The binder covered a broad surface of bacterial large ribosomal subunit protein bL12. One part was a stretch of helices rich in valine, leucine and isoleucine, and the other was a patch where hydrophobic side chains lay among lysines and an arginine.

Target sequence: MADDATKKEEKKGESKKLSKNVEQLVEEISKLSVMELSELVNALQEKFGVSAMPVASTAVAAAPAAADATASEGVSEGGAQNLVMTASGDNKIAVIKALREVNQNWGLKEAKDMTEQLPAEIIKGGKPEEVKDAAEKLKTAGATVEMK

Starting minibinder sequence: SNFSSAAAEAKLNKALMQAEAQDYIKVAQKLIRKAKDPNASEEERKKAEEKLRARTKRFVRDIIELAN

The predicted pose of the binder on its target:
């Protein structure tokens, strides 16, 4: 116990400060001016190469989703419902993004982990409208879901 | 399965970071324009600034957590 605590104390000053560094970074972002955030966005554009054509990539992903209105599994059932994702399909990126749209409290890593830990409960006791909407988003992204 | 899983996970993480960065940049550019728009009301500029900070915090947290 003491050796572990001592190591943790000493290593805090080196490379084992990842969670603390993340918290500090998030706090520093809260203090950035709009101009500094603009510089950050510009740097990200250059690093990810997205400044000129982000719409083209997004449009391709959105077009297939909008075309298919496959509400056939979403047969309306009254009362509170659960939504369970049983398979993520081949397009995990779209599914992960859909999961985060369903519940914005889930981080990117959490949504990714849910696609790896199936079956995953997406909504517990949700409104029928909410569950149906979430199911459609996930199915459009390529996931297999069940409403219970 | 470790090699296949690890390689697939790394490729997925990279693609997720790129997709999230694209979404963030699109939203952030709109919010920055609003926050710096002299024709917008002070309330609109302030709200845009607040949304920009919150969205940026979420983006950074998401990227760092995924990288770990």
């Amino acid at each position: 116990m003491a050796d572990d605590a001592t190591k943790k104390e000493e290593k805090k000053g080196e490379s084992k400060k990842l969670s603390k560094n993340v918290e500090q970074l998030v706090e520093e972002i809260s203090k950035l001016s709009v101009m500094e955030l603009s510089e950050l966005v510009n740097a990200l554009q250059e690093k990810f190469g997205v400044s000129a054509m982000p719409v083209a990539s997004t449009a391709v992903a959105a077009a297939p989703a909008a075309a298919d209105a496959t509400a056939s599994e979403g047969v309306s059932e009254g009362g509170a419902q659960n939504l369970v994702m049983t398979a993520s399909g081949d397009n995990k990126i779209a599914v992960i993004k859909a999961l985060r749209e369903v519940n914005q409290n889930w981080g990117l890593k959490e949504a990714k982990d849910m696609t790896e830990q199936l079956p995953a409960e997406i909504i517990k006791g949700g409104k029928p409208e909410e569950v149906k909407d979430a199911a459609e988003k996930l199915k459009t992204a390529g996931a297999t879901v069940e409403m219970k | 399965s470790n090699f296949s899983s690890a390689a697939a996970e790394a490729k997925l993480n990279k693609a997720l970071m790129q997709a999230e960065a694209q979404d963030y940049i699109k939203v952030a550019q709109k919010l920055i324009r609003k926050a710096k728009d002299p024709n917008a009301s002070e309330e609109e500029r302030k709200k845009a600034e607040e949304k920009l900070r919150a969205r940026t915090k979420r983006f950074v947290r998401d990227i760092i957590e995924l990288a770990n």

All structures and binding outcomes here were computed from models of the complex, and none was measured. The binder met the target mainly with two helices. Every change below was made in the binder.

The first mutant changed Y to F at position 24, R to K at 58 and F to Y at 59. It was predicted to bind more weakly than the starting design. Binder Y24 had rested on target V41 and L44, F59 on target L44, and R58 near the like-charged target R100. A hydroxyl at 59 may have suited that greasy site poorly, but the mutant could not be placed reliably enough to tell.

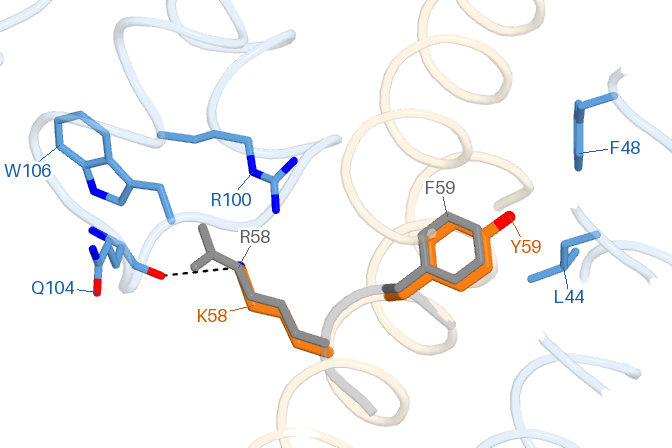
R to K at 58 and F to Y at 59 near target L44, F48 and R100, with old side chains gray, new ones orange and target residues blue. Each close-up shows one of several predicted models, with close polar atoms joined by dashes; the discussion ignores those that don't recur across predictions.

Changing A to S at position 19, Q to H at 29 and K to I at 57 improved predicted binding. Alanine 19 had only grazed target I93, whereas serine hydrogen-bonded to target K97. Histidine kept the glutamine's hydrogen bond to target Q45 and added packing on V41 and A52. Isoleucine gave up a hydrogen bond to target S30 but covered I29 as well as V26. Any of these could have helped, and all were carried forward.

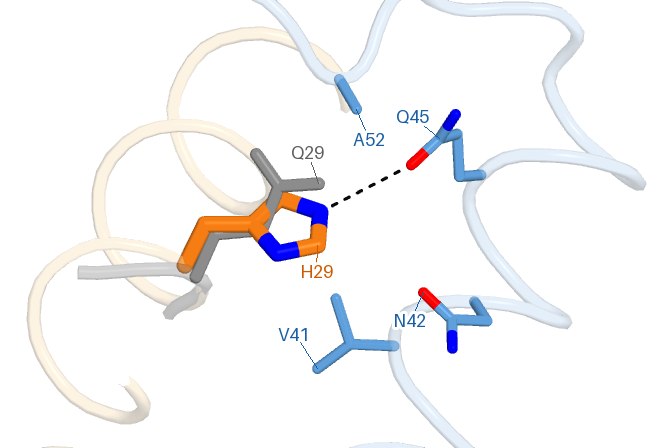
Q to H at 29, with target V41, Q45 and A52.

Per the model, S to K at position 19 with L to W at 52 probably lowered affinity. Lysine replaced the hydrogen bond to target K97 with a likely repulsion. Tryptophan spread from target L37 onto V34, S38 and V41, while binder A35 lost touch with V34, perhaps through crowding.

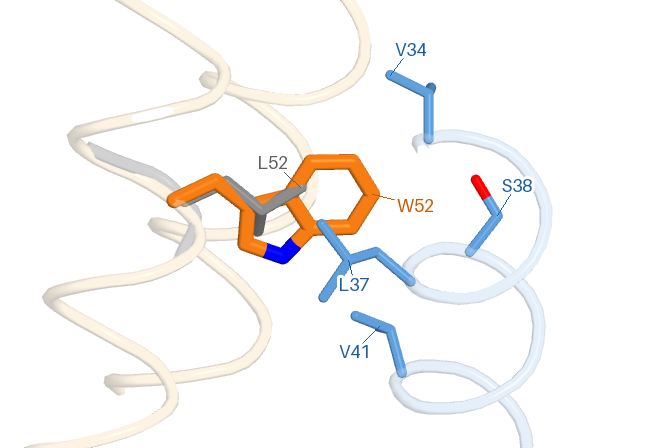
L to W at 52, with target V34, L37, S38 and V41.

The next mutant carried L to V at position 16, E to T at 20 and R to A at 53. Its predicted binding was far weaker than that of the best design so far, and no dependable complex emerged. Binder L16 had nestled among target I93, I96, L108 and K112, E20 had paired with target R100, and R53 had hydrogen-bonded to the target backbone at S30 and L32. The shorter replacements presumably could not maintain these anchors.

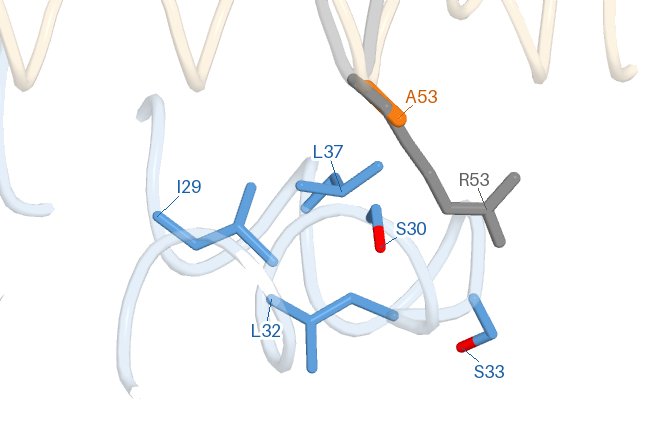
R to A at 53, with target S30, L32 and their neighbors.

Changing A to I at position 15, D to E at 23 and L to F at 66 reduced predicted binding. Isoleucine sat more fully on target I93, and phenylalanine reached K112 in addition to L108 and K109. However, the aspartate's salt bridge to target K97 dwindled to a glancing contact, and binder I25 lost target L44. Keeping the charge at 23 had not kept the pairing.

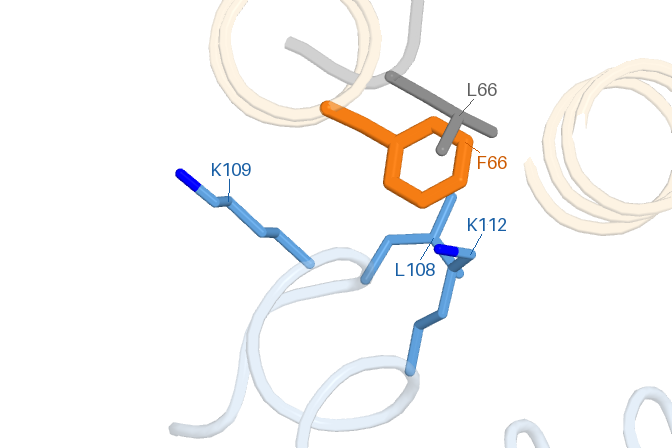
L to F at 66, with target L108, K109 and K112.

In the model, Y to I at position 24, F to V at 59 and D to M at 62 lowered affinity sharply. The binder's rings had covered target V41, L44 and F48, while D62 had formed a salt bridge with target R100 and a hydrogen bond to the L108 backbone. Methionine could not supply that charge, and the smaller side chains probably left gaps, though the mutant's position on the target was uncertain.

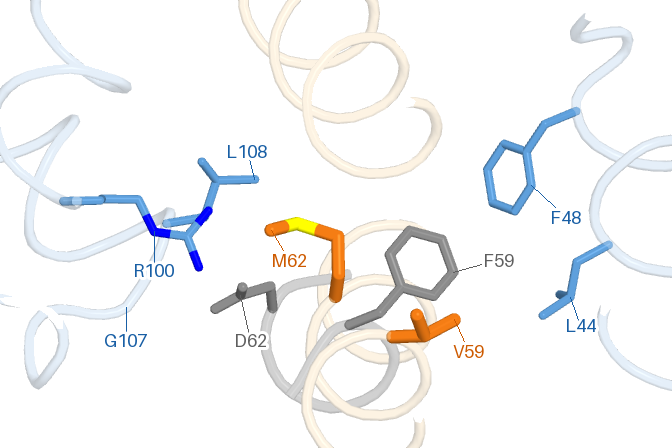
D to M at 62 and F to V at 59, overlaid on the earlier design's pose, with target L44, F48, R100 and L108.

A mutant with F to K at position 3, N to E at 13 and I to H at 25 was predicted to bind more weakly. Binder residue 3 lost its contact with target E116, while E13 gained a salt bridge to target K112. Isoleucine 25 had touched target V41, L44, Q45 and V50, but histidine kept only Q45. Hydrogen bonds from binder Q18 and H29 also disappeared, so the losses seemingly outweighed the new charge pair.

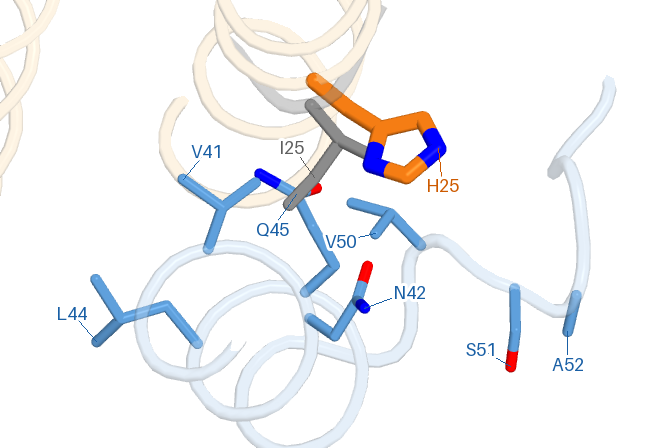
I to H at 25, with target V41, L44, Q45 and V50.

Changing L to F at position 12 and I to V at 25 improved predicted binding. Phenylalanine kept the leucine's contacts with target K92 and K112 and extended onto I93 and I96. Valine retained target V41 and Q45 but let go of L44 and V50. The ring's wider hydrophobic coverage was the likelier benefit, although neither change was tested alone. Both were kept.

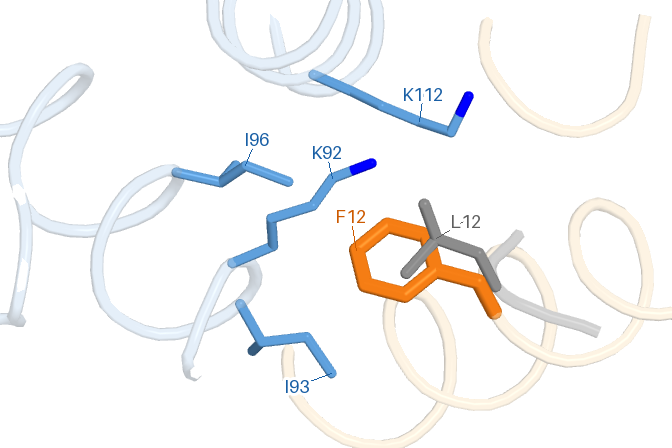
L to F at 12, with target K92, I93, I96 and K112.

Per the model, F to D at position 12 with V to P at 25 greatly lowered affinity. No trustworthy arrangement was found for this mutant. Despite the nearby target lysines, aspartate probably made a poor cover for I93 and I96. Proline may also have distorted the binder's first helix where it crossed target V41 and Q45.

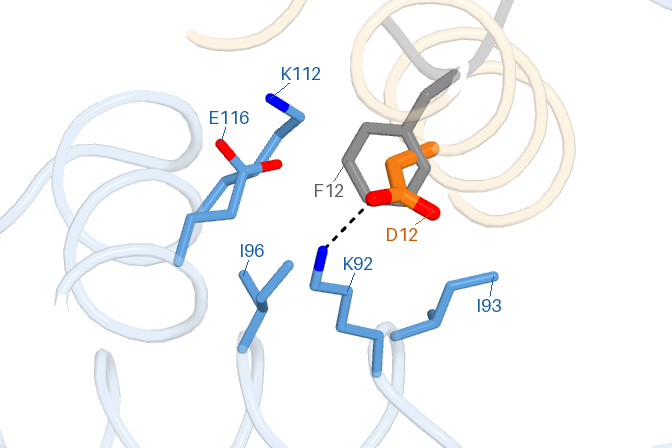
F to D at 12, with target K92, I93, I96 and K112.

With Q to R at position 18 and L to V at 66, the binder was predicted to bind more strongly. Arginine preserved the glutamine's hydrogen bond to the backbone of target F48. Valine touched target K109 as well as L108, where leucine in the best design so far had touched only L108. These small differences did not clearly explain the gain. Both changes were carried forward.

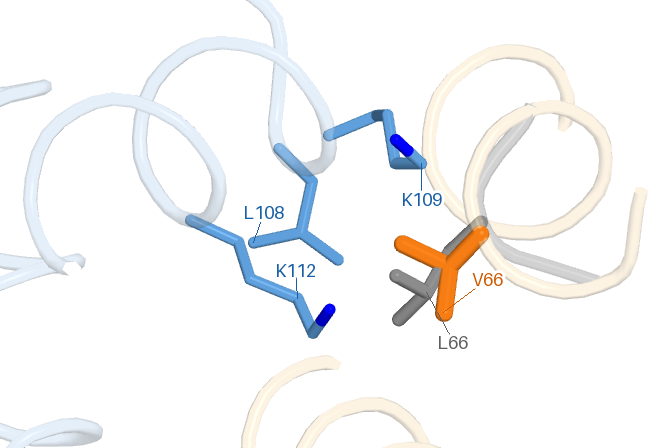
L to V at 66, with target L108, K109 and K112.

Changing K to R at position 36 and E to F at 65 reduced predicted binding. Arginine lay on target V34 just as lysine had, and phenylalanine leaned on target K109, which glutamate had only brushed. Losing an acid beside that lysine may have mattered, but the contacts showed no clear cause.

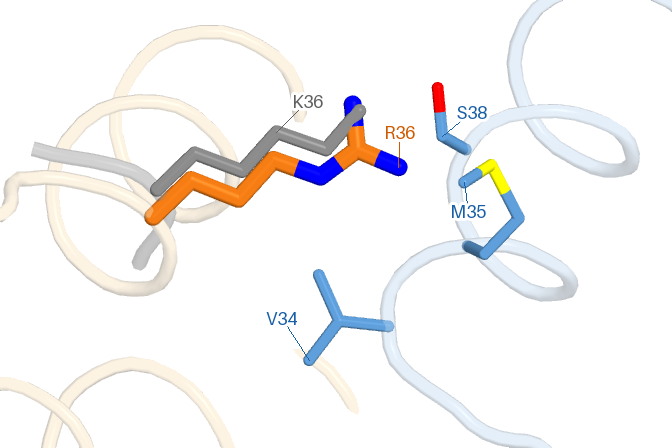
K to R at 36, with target V34, M35 and S38.

In the model, K to M at position 26 with R to K at 61 raised affinity. Methionine skimmed target M53 and S57, where lysine had made no lasting contact. At 61, the arginine's packing on target V22 gave way to light contact with V22 and V26. Such marginal contacts left the gain unexplained. This mutant became the best design so far.

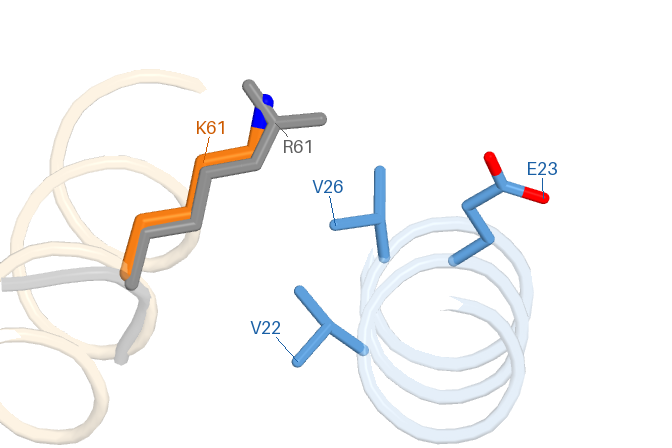
R to K at 61, with target V22, E23 and V26.

A mutant with R to N at position 58 and V to Q at 66 was predicted to bind far more weakly. Although close to target R100, the arginine had hydrogen-bonded to the backbone of target Q104, and asparagine made no stable contact. Glutamine lost the valine's packing on target L108 and scarcely reached K109, while binder L16 lost target K112. Any relief of charge repulsion was apparently outweighed.

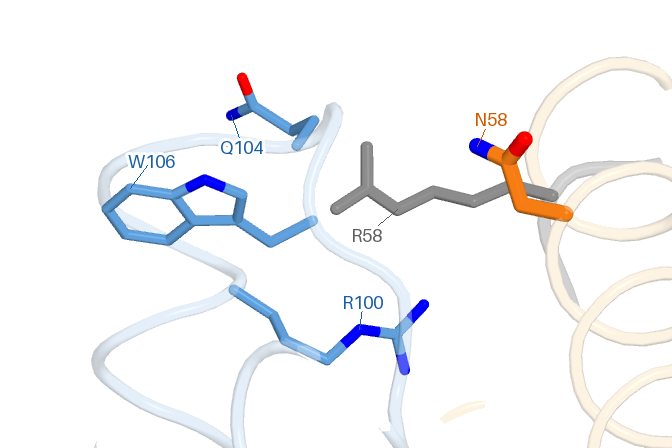
R to N at 58, with target R100, Q104 and W106.

Changing A to L at position 21 and E to Q at 65 greatly reduced predicted binding. Alanine had sat against target F48, and leucine reached L44 and V50 as well. Meanwhile, binder F59 lost target L44 and F48, and binder I63 lost F48, suggesting that the added bulk displaced the second helix's packing. Residue 65 remained peripheral, near target K109.

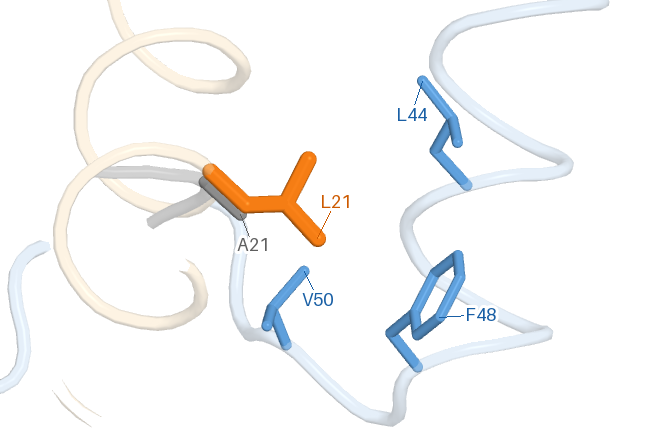
A to L at 21, with target L44, F48 and V50.

Per the model, A to I at position 21 with L to I at 52 lowered affinity sharply. The new side chains kept their predecessors' partners, target F48 and L37 respectively, and binder Y24 gained target L44. Yet binder F59 and I63 again lost F48. The repeated pattern pointed to limited room at 21, though neither mutant isolated that position.

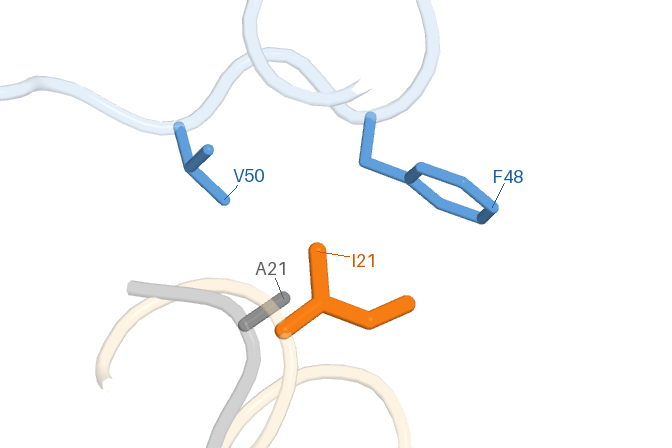
A to I at 21, with target F48 and V50.

With I to V at position 57, R to Y at 58 and V to Y at 60, predicted binding was far weaker. Valine 57 still met target V26 and I29, but tyrosine 58 lost the hydrogen bond to the target Q104 backbone. Tyrosine 60 reached beyond target I29 to L40 and L44, while binder I63 came away from target F48. Extra bulk may again have disturbed neighboring packing.

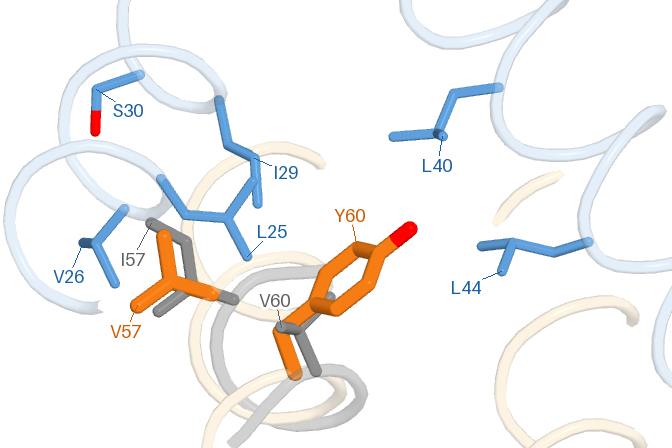
I to V at 57 and V to Y at 60, with target V26, I29, L40 and L44.

The best design overall was the mutant that introduced M26 and K61, and it also carried F12, R18, S19, V25, H29, I57 and V66. It was predicted to bind far better than the starting design, with a confidently modeled interface.

Final sequence: SNFSSAAAEAKFNKALMRSEAQDYVMVAHKLIRKAKDPNASEEERKKAEEKLRARTIRFVKDIIEVAN

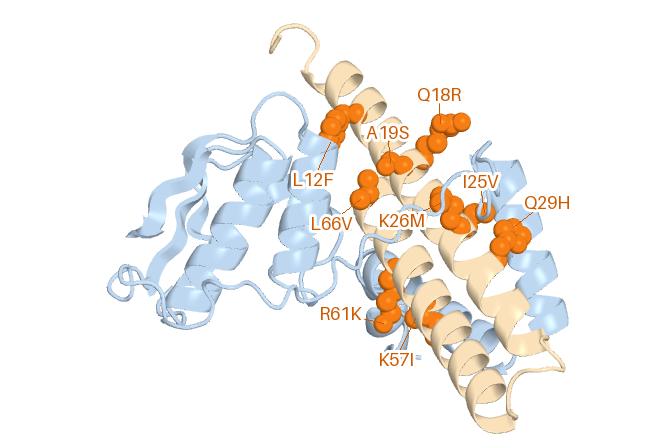
The final complex, with the target pale blue, the binder pale orange and side chains that differ from the start as orange spheres.

Because changes came in groups, the preferences at single positions remained inferences. On the target's basic patch, the predictions favored binder F12 and L16 over I93 and I96, and a compact hydrophobic residue at 66 against L108. Around that packing, they favored binder E20 and D62 paired with target R100, S19 and D23 facing target K97, and R58 reaching the target Q104 backbone.

Along the target's hydrophobic helices, the predictions favored binder aromatics at 24 and 59, valine at 25 and histidine at 29, together covering target V41, L44, Q45 and F48. They also favored isoleucine at 57 on target V26 and I29, and arginine at 53 bonded to the target backbone. They disfavored a positive charge facing target K97, polar residues at binder positions 12, 25 and 66, and proline within the helix. Larger side chains at 21, 52 and 60 also fared poorly in the models, where their new contacts came with the loss of existing ones, especially around target F48.